# Replacements in an antibody Fv against MazF

The target was the bacterial toxin MazF.

Target sequence: MKRGEIRTLQADGYASKPRPLVIVQSDAVDRFDSVITCLLTSYDSSDIDTRVRLEPSPENGLNKVSYVMTDKIVTVDRKLLGYQVGVVDDAAMANIGRQLMRVLGLL

Starting Fv, numbered sequentially along each chain: VH: QVQLVQSGAEVKKPGASVKVSCKGSGYTFSRGIMHWVRQAPGQRLEWIGEIILEFGTAKYNQKFKGRVTLTVDISASTAYMELSSLRSEDTAVYYCARNDPYDFDISGPVIWGQGTLVTVSS VL: DVVMTQSPLSLPVTPGEPASISCRSSQSLYEEDEPADLNWYLQKPGQSPQLLIYGASNRFSGVPDRFSGSGSGTDFTLKISRVEAEDVGVYYCMQAYGSPITFGQGTKVEIK

Here is the predicted structure of the unmutated complex.
């Protein structure tokens, strides 16, 4: 599991819903059984500038316009991650990083 | 064309086990989740569990804990459900059903197999 | 477990007339920025279930527009604006919000 991968989440409180997420944790931080992620939604978030729009592509594996919700940071046990949907491109990952700094008050 | 084809009907005695197969075609089999659902005669649909096909990681309805095992053979594009210690109450049609691995707005079963009748009688 | 309760359990209809099926969940299916995880299925006689409605209100591909879903939280409704003979069968609501996935009792729709 590496930074920029889109995977599904299988959380205990939510049966069978394939919740897409982006791994945002640095690959250099890999000693934990958990991983830091941001949830994705297809719900229109174009008016929320801290949510990063992703166009569907063969590389990211999405079939609809989606938004990386930097306001929905979720630490998940690696065992709860499902199949890999795809990978976010480098430009979008850089933008996600900038929006995470905004949401966390680091800018 | 996406299809799920299940193994044929089975007649079992109480205490035996049954293993139902579900072969997928027309899509990348390893992608997504396979659900298993049963329906006893005249009863509602009952979810048995699910398996993440890529990893073979399963989650079970606690009602079946200890009696059901879900597995997958990716190279054969086939998922399996094994139910042990069969009782007459386990007489049902058993379905496999996959999610849509590309549309995250759709939760749960989307494409269903034809069903497999398992009859448990003494 | 989340209990799904359908009403009515039997629904005889006259062709061309509307039909309405209610589904209530024992706990809220609400989630911020997500559709409710509530689906409707039709099981025609002798067939596997087929998906009609997902996310409480979205028609699945190929489903006629006479089918519509509505509701939120704990109360959901499936409507058929004009019942046709091919619509007979058992209708199930299903929640995928909580584990395990659970179905309603079914509503048998038949021509009277």
């Amino acid at each position: 599991m590496k930074r920029g991968e889109i995977r599904t989440l299988q959380a205990d409180g939510y049966a069978s819903k394939p919740r897409p997420l982006v791994i945002v944790q640095s690959d250099a931080v890999d000693r934990f059984d958990s991983v830091i992620t941001c949830l994705l939604t297809s719900y229109d978030s174009s008016d929320i500038d801290t949510r990063v729009r992703l166009e569907p592509s063969p590389e990211n594996g999405l079939n609809k316009v989606s938004y990386v919700m930097t306001d929905k940071i979720v630490t998940v046990d690696r065992k709860l991650l499902g199949y890999q949907v795809g990978v976010v491109d480098d430009a979008a990952m850089a933008n996600i990083g900038r929006q995470l700094m905004r949401v966390l008050g680091l800018l | 064309q996406v299809q799920l084809v299940q193994s044929g009907a089975e007649v079992k005695k109480p205490g035996a086990s049954v293993k139902v197969s579900c072969k997928g075609s027309g899509y990348t089999f390893s992608r997504g989740i396979m659900h298993w659902v049963r329906q006893a005669p005249g009863q509602r649909l009952e979810w048995i569990g699910e398996i993440i096909l890529e990893f073979g990681t399963a989650k079970y309805n606690q009602k079946f804990k200890g009696r059901v095992t879900l597995t997958v053979d990716i190279s054969a594009s086939t998922a399996y459900m094994e139910l042990s210690s069969l009782r007459s109450e386990d007489t049902a049609v058993y379905y496999c059903a996959r999610n849509d691995p590309y549309d995250f707005d759709i939760s749960g079963p989307v494409i269903w197999g034809q069903g497999t009748l398992v009859t448990v009688s003494s | 477990d989340v209990v799904m309760t359908q009403s009515p359990l039997s629904l005889p209809v006259t062709p061309g007339e509307p039909a309405s099926i209610s589904c209530r969940s024992s706990q809220s299916l609400y989630e911020e920025d997500e559709p409710a995880d509530l689906n409707w299925y039709l099981q025609k006689p002798g067939q596997s279930p087929q998906l009609l409605i997902y996310g409480a209100s979205n028609r699945f591909s190929g489903v006629p527009d006479r089918f519509s879903g509505s509701g939120s939280g704990t109360d959901f409704t499936l409507k058929i604006s004009r019942v046709e003979a091919e619509d007979v069968g058992v209708y199930y609501c299903m929640q995928a919000y909580g584990s395990p996935i659970t179905f309603g009792q079914g509503t048998k729709v038949e021509i009277k």

All structures and outcomes here were computed predictions, and none was measured in a lab.

## Light-chain E34G

Given E34G, the model expected binding that was essentially unaltered. In CDR-L1, Glu34 had formed a salt bridge with target Lys17, whereas glycine only grazed target Tyr43. Light-chain Asp33 picked up packing against target Met69. The salt bridge appeared dispensable in this setting, and the starting design remained the parent.

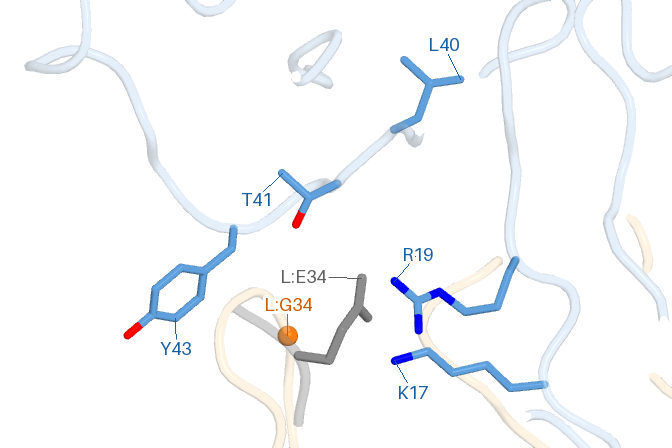
Light-chain E34G near target Lys17, Arg19 and Tyr43, with the old side chain in gray, the new one in orange and target residues in blue. In every panel, a dashed line is a polar contact in that particular model; the text follows the consensus of the predictions, so the two can differ.

## Heavy-chain F55P

Against the parent, F55P was predicted to be about equivalent. The ring of Phe55 in CDR-H2 had rested on target Gly82. Proline found no lasting contact, and heavy-chain Glu54 stopped packing against target Tyr83. These contacts seemed to contribute little at this stage, and the replacement was not kept.

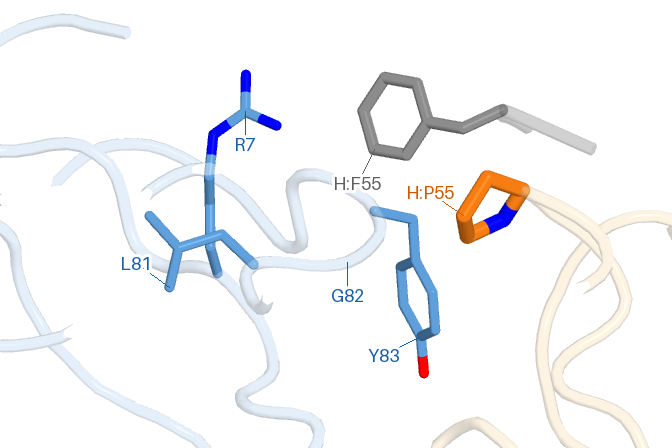
Heavy-chain F55P beside target Leu81, Gly82 and Tyr83.

## Heavy-chain D105Q

In this binder, D105Q boosted predicted binding, and the variant became the parent. Asp105 in CDR-H3 had made a hydrogen bond to target Ser42 and a salt bridge with target Lys64. Glutamine instead packed against target Pro20 and Lys64. Elsewhere, heavy-chain Ile33 settled against target Lys17 and light-chain Asp33 against target Met69, while heavy-chain Pro101 lost its backbone hydrogen bond to target Tyr83. A longer, neutral side chain may have fitted well enough to outweigh the lost charge pair.

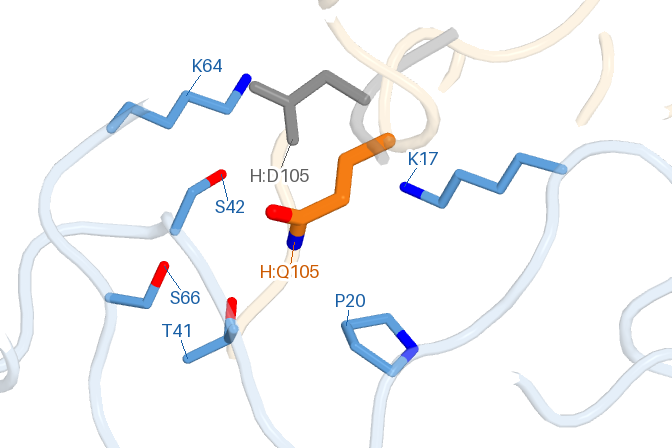
Heavy-chain D105Q among target Pro20, Ser42 and Lys64.

## Heavy-chain R31H

Given R31H, the model expected improved binding, and the replacement was carried forward with D105Q. Both arginine and histidine at this CDR-H1 position lay against target Tyr83, but the CDR-H3 contacts changed. Heavy-chain Pro101 regained its backbone hydrogen bond to that tyrosine, heavy-chain Tyr102 packed against it, and the backbone of heavy-chain Phe104 bonded to target Lys17. Heavy-chain Gln105 came away from target Pro20. The compact histidine ring may have let the neighboring loop seat more closely.

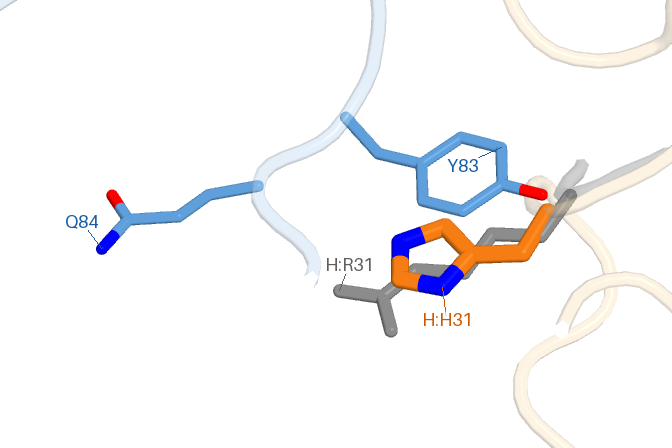
Heavy-chain R31H beside target Tyr83 and Gln84.

## Light-chain Y97L

Compared with the parent, Y97L was predicted to bind better, and it joined D105Q/R31H in the new parent. Neither tyrosine nor leucine at this CDR-L3 position touched the target consistently, so the contacts did not explain the gain.

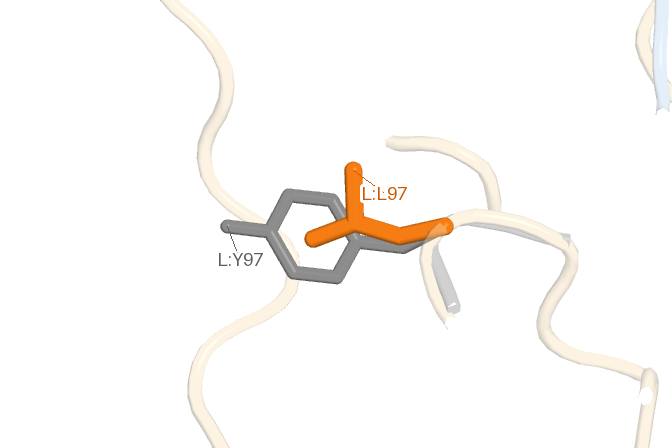
Light-chain Y97L, with no target residue close enough to be drawn.

## Light-chain P35M

In this binder, P35M did not appreciably alter predicted binding. Pro35 in CDR-L1 had packed against target Tyr43, which methionine only brushed. The longer, more flexible side chain found no new partner, and proline was retained.

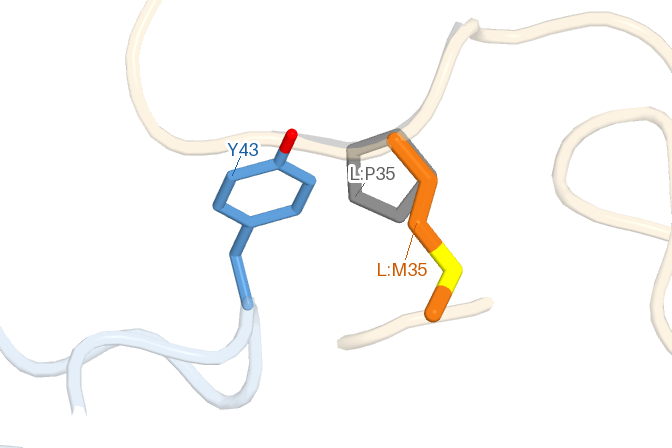
Light-chain P35M beside target Tyr43.

## Light-chain E34L

Given E34L, the model expected diminished binding, and the parent stood. Leucine traded the CDR-L1 salt bridge with target Lys17 for packing against target Arg19. Heavy-chain Phe104 lost its backbone hydrogen bond to target Lys17, and heavy-chain Gln105 lost a hydrogen bond that it had by then formed with target Ser42. Since glycine had been tolerated, albeit in an earlier parent, the cost may have come from placing a hydrophobic group among basic residues as well as removing the charge.

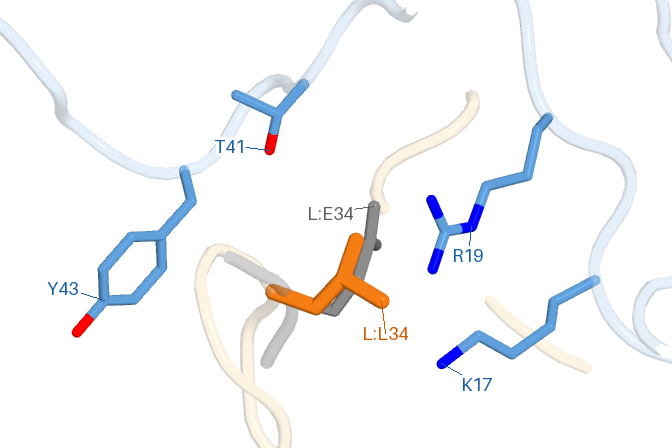
Light-chain E34L near target Lys17, Arg19 and Tyr43.

## Heavy-chain S107A

Relative to the parent, S107A was computed to be roughly equivalent and was not adopted. Ser107 in CDR-H3 had only skimmed target Ser16 and Lys17, while alanine packed against that lysine. The backbone hydrogen bond from heavy-chain Phe104 to the same lysine disappeared, so the gain and the loss may have offset each other.

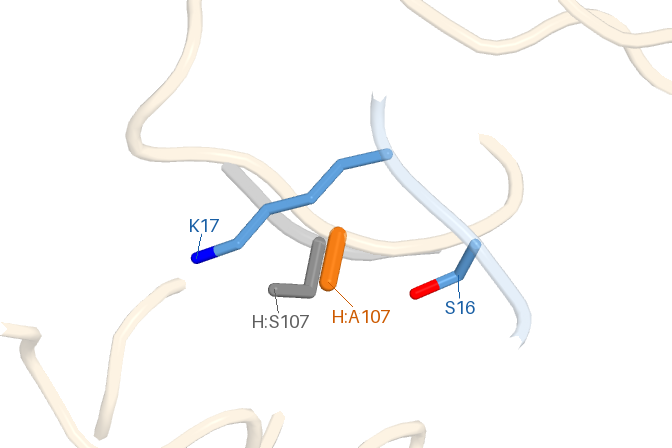
Heavy-chain S107A beside target Ser16 and Lys17.

## Heavy-chain N99Y

In this binder, N99Y reduced predicted binding and was dropped. Asn99 in CDR-H3 had made glancing contact with target Ser16, Lys17 and Pro18. Tyrosine packed against Pro18, but heavy-chain Phe104 lost both its packing there and its backbone hydrogen bond to target Lys17. Heavy-chain Ile33 also left that lysine. The large ring probably crowded out neighbors that were already well placed.

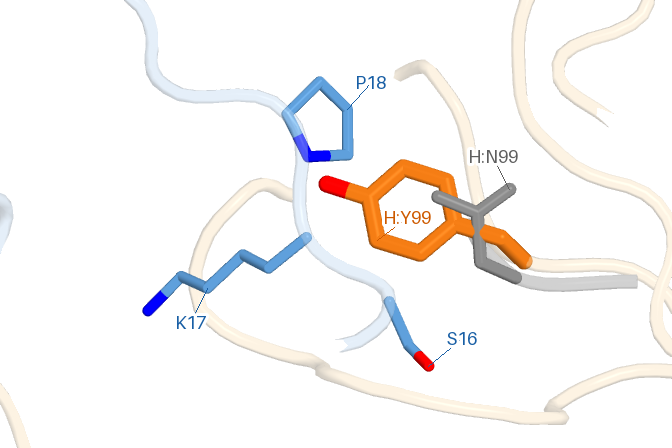
Heavy-chain N99Y near target Ser16, Lys17 and Pro18.

## Heavy-chain I52T

Given I52T, the model expected binding that was about the same. Ile52 in CDR-H2 had leaned on target Gln10, and the smaller, more polar threonine made no persistent contact. Heavy-chain Phe55 gained packing against target Gly82, perhaps in compensation. The parent kept isoleucine.

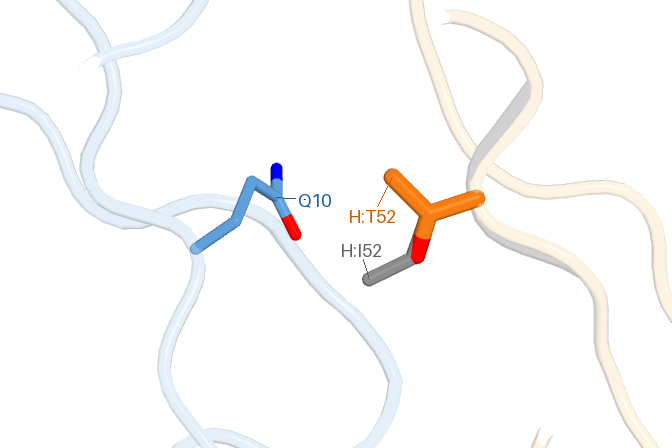
Heavy-chain I52T beside target Gln10.

## Heavy-chain G108V

Set against the parent, G108V was predicted to be comparable and was not carried forward. Gly108 in CDR-H3 had shared a backbone-to-backbone hydrogen bond with target Ser16. Valine held no contact with the target, and the binding pose shifted. Heavy-chain Ile33 moved from target Lys17 to Pro18, while heavy-chain Phe55 and Asp103 gained packing against target Gly82 and Asn63, respectively. Heavy-chain Pro101 and Tyr102 lost their hold on target Tyr83. The shift apparently exchanged one set of contacts for another of similar worth.

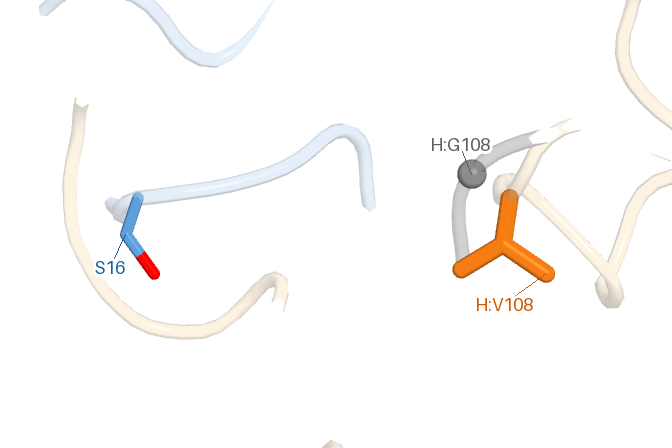
Heavy-chain G108V beside target Ser16.

## Light-chain E34V

In this binder, E34V weakened predicted binding, so glutamate stayed. Valine gave up the CDR-L1 salt bridge and only grazed target Lys17, Arg19 and Tyr43. The salt bridge from light-chain Glu31 to target Arg19 also went, as did the backbone hydrogen bond from heavy-chain Phe104 to target Lys17. A new hydrogen bond from heavy-chain Glu50 to target Ser16 and packing of heavy-chain Phe55 against target Gly82 did not compensate. As with leucine, a branched hydrophobic side chain seemed to disturb the surrounding polar contacts.

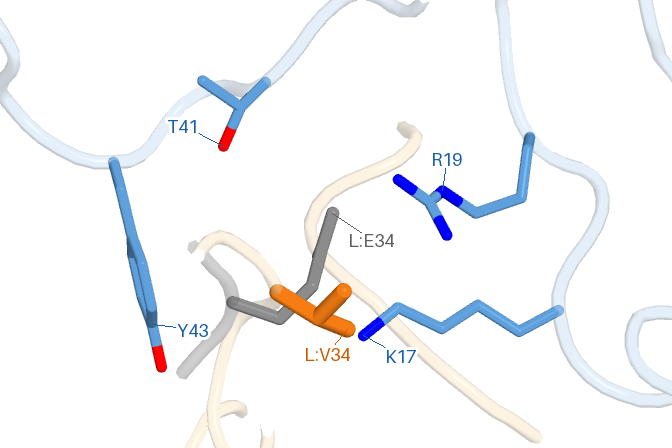
Light-chain E34V near target Lys17, Arg19 and Tyr43.

## Heavy-chain E54S

Given E54S, the model expected poorer binding, and the variant was set aside. Glu54 in CDR-H2 had lain across target Gly82 and Tyr83 and hydrogen-bonded to the tyrosine's backbone. Serine scarcely reached target Gln10 and Tyr83, although heavy-chain Phe55 gained packing against target Leu80 and Gly82. Serine was probably too short to reproduce glutamate's combination of packing and hydrogen bonding.

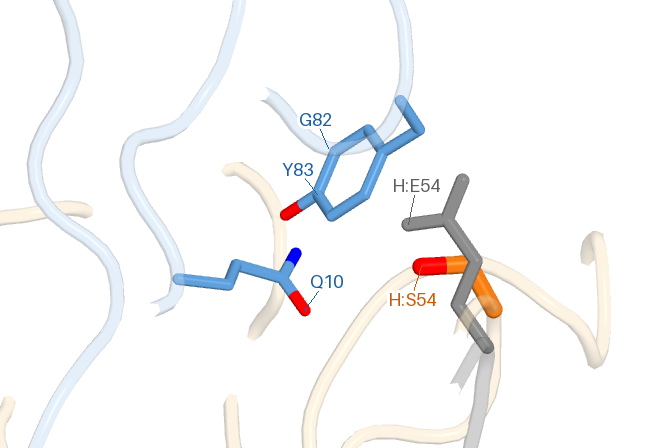
Heavy-chain E54S near target Gln10, Gly82 and Tyr83.

## Heavy-chain F55Y

Next to the parent, F55Y was predicted to bind worse and was not kept. In this parent, Phe55 of CDR-H2 had rested on target Gln10. Tyrosine instead hydrogen-bonded to the backbone of target Lys79, Leu81 and Gly82 and packed against target Lys79 and Leu80, while heavy-chain Phe104 lost contact with target Val85. The new bonds may not have repaid that loss and the cost of stripping water from the hydroxyl. Proline's earlier neutral result suggested that contact from this position was optional.

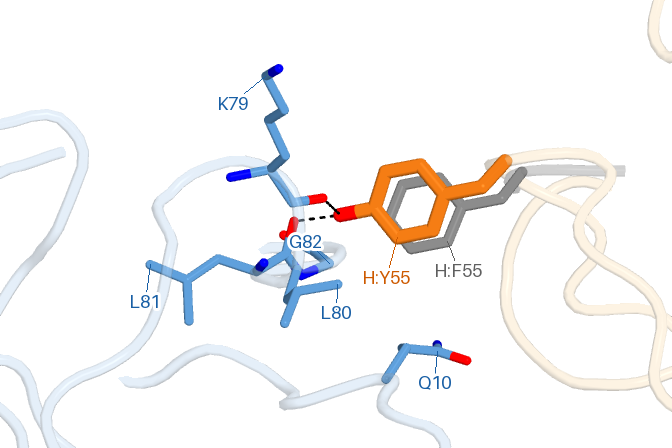
Heavy-chain F55Y among target Gln10, Lys79, Leu80, Leu81 and Gly82.

## Heavy-chain G32R

In this binder, G32R lowered predicted binding, and glycine was retained. Gly32 in CDR-H1 had lightly touched target Tyr83. Arginine made only weak contact with target Lys17, Pro18 and Tyr83, and heavy-chain Phe104 lost its backbone hydrogen bond to that lysine. A bulky positive side chain was plausibly a poor neighbor for another positive charge.

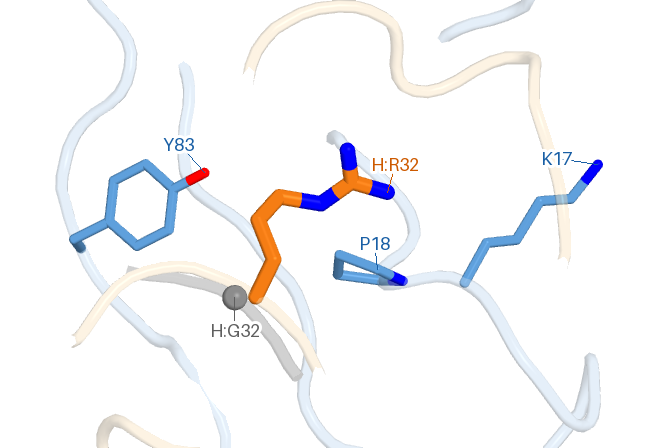
Heavy-chain G32R near target Lys17, Pro18 and Tyr83.

## The resulting design

The best design combined heavy-chain R31H/D105Q with light-chain Y97L. It was predicted to bind far better than the starting Fv, with moderate confidence in the modelled interface.

Final sequence: VH: QVQLVQSGAEVKKPGASVKVSCKGSGYTFSHGIMHWVRQAPGQRLEWIGEIILEFGTAKYNQKFKGRVTLTVDISASTAYMELSSLRSEDTAVYYCARNDPYDFQISGPVIWGQGTLVTVSS VL: DVVMTQSPLSLPVTPGEPASISCRSSQSLYEEDEPADLNWYLQKPGQSPQLLIYGASNRFSGVPDRFSGSGSGTDFTLKISRVEAEDVGVYYCMQALGSPITFGQGTKVEIK

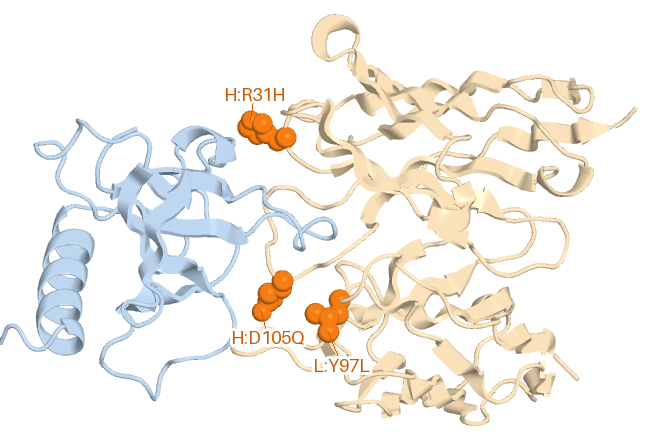
The whole final complex, with MazF in pale blue, the Fv in pale orange and the side chains that differ from the start as orange spheres.

## What the predictions favored against MazF

Heavy-chain CDR-H3 carried much of the modelled interface. Its Phe104 packed against target Thr8, Pro18, Pro20 and Val85, its Asp103 paired with target Lys64, and its Pro101 and Tyr102 engaged target Tyr83, though none of these was itself varied. The predictions favored neutral glutamine over aspartate at heavy-chain 105, where it ultimately hydrogen-bonded to target Ser42 and Lys64. Around target Tyr83, they favored histidine over arginine at heavy-chain 31 and the reach of glutamate over serine at heavy-chain 54.

The light chain met the target's basic residues with an acidic CDR-L1. Its Glu31 paired with target Arg19, Glu32 with target Lys72, Asp33 with target Arg51 and Lys72, and Glu34 with target Lys17. Leucine was preferred to tyrosine at light-chain 97, for reasons the contacts left open.

The predictions disfavored branched hydrophobic residues at light-chain 34, tyrosine at heavy-chain 55, and large side chains at heavy-chain 32 and 99, near target Lys17 and Pro18. Most of the poorer variants disturbed a contact of heavy-chain Phe104, although S107A lost its backbone hydrogen bond without a clear penalty. Overall, the predictions favored keeping that phenylalanine seated over adding contacts at its expense.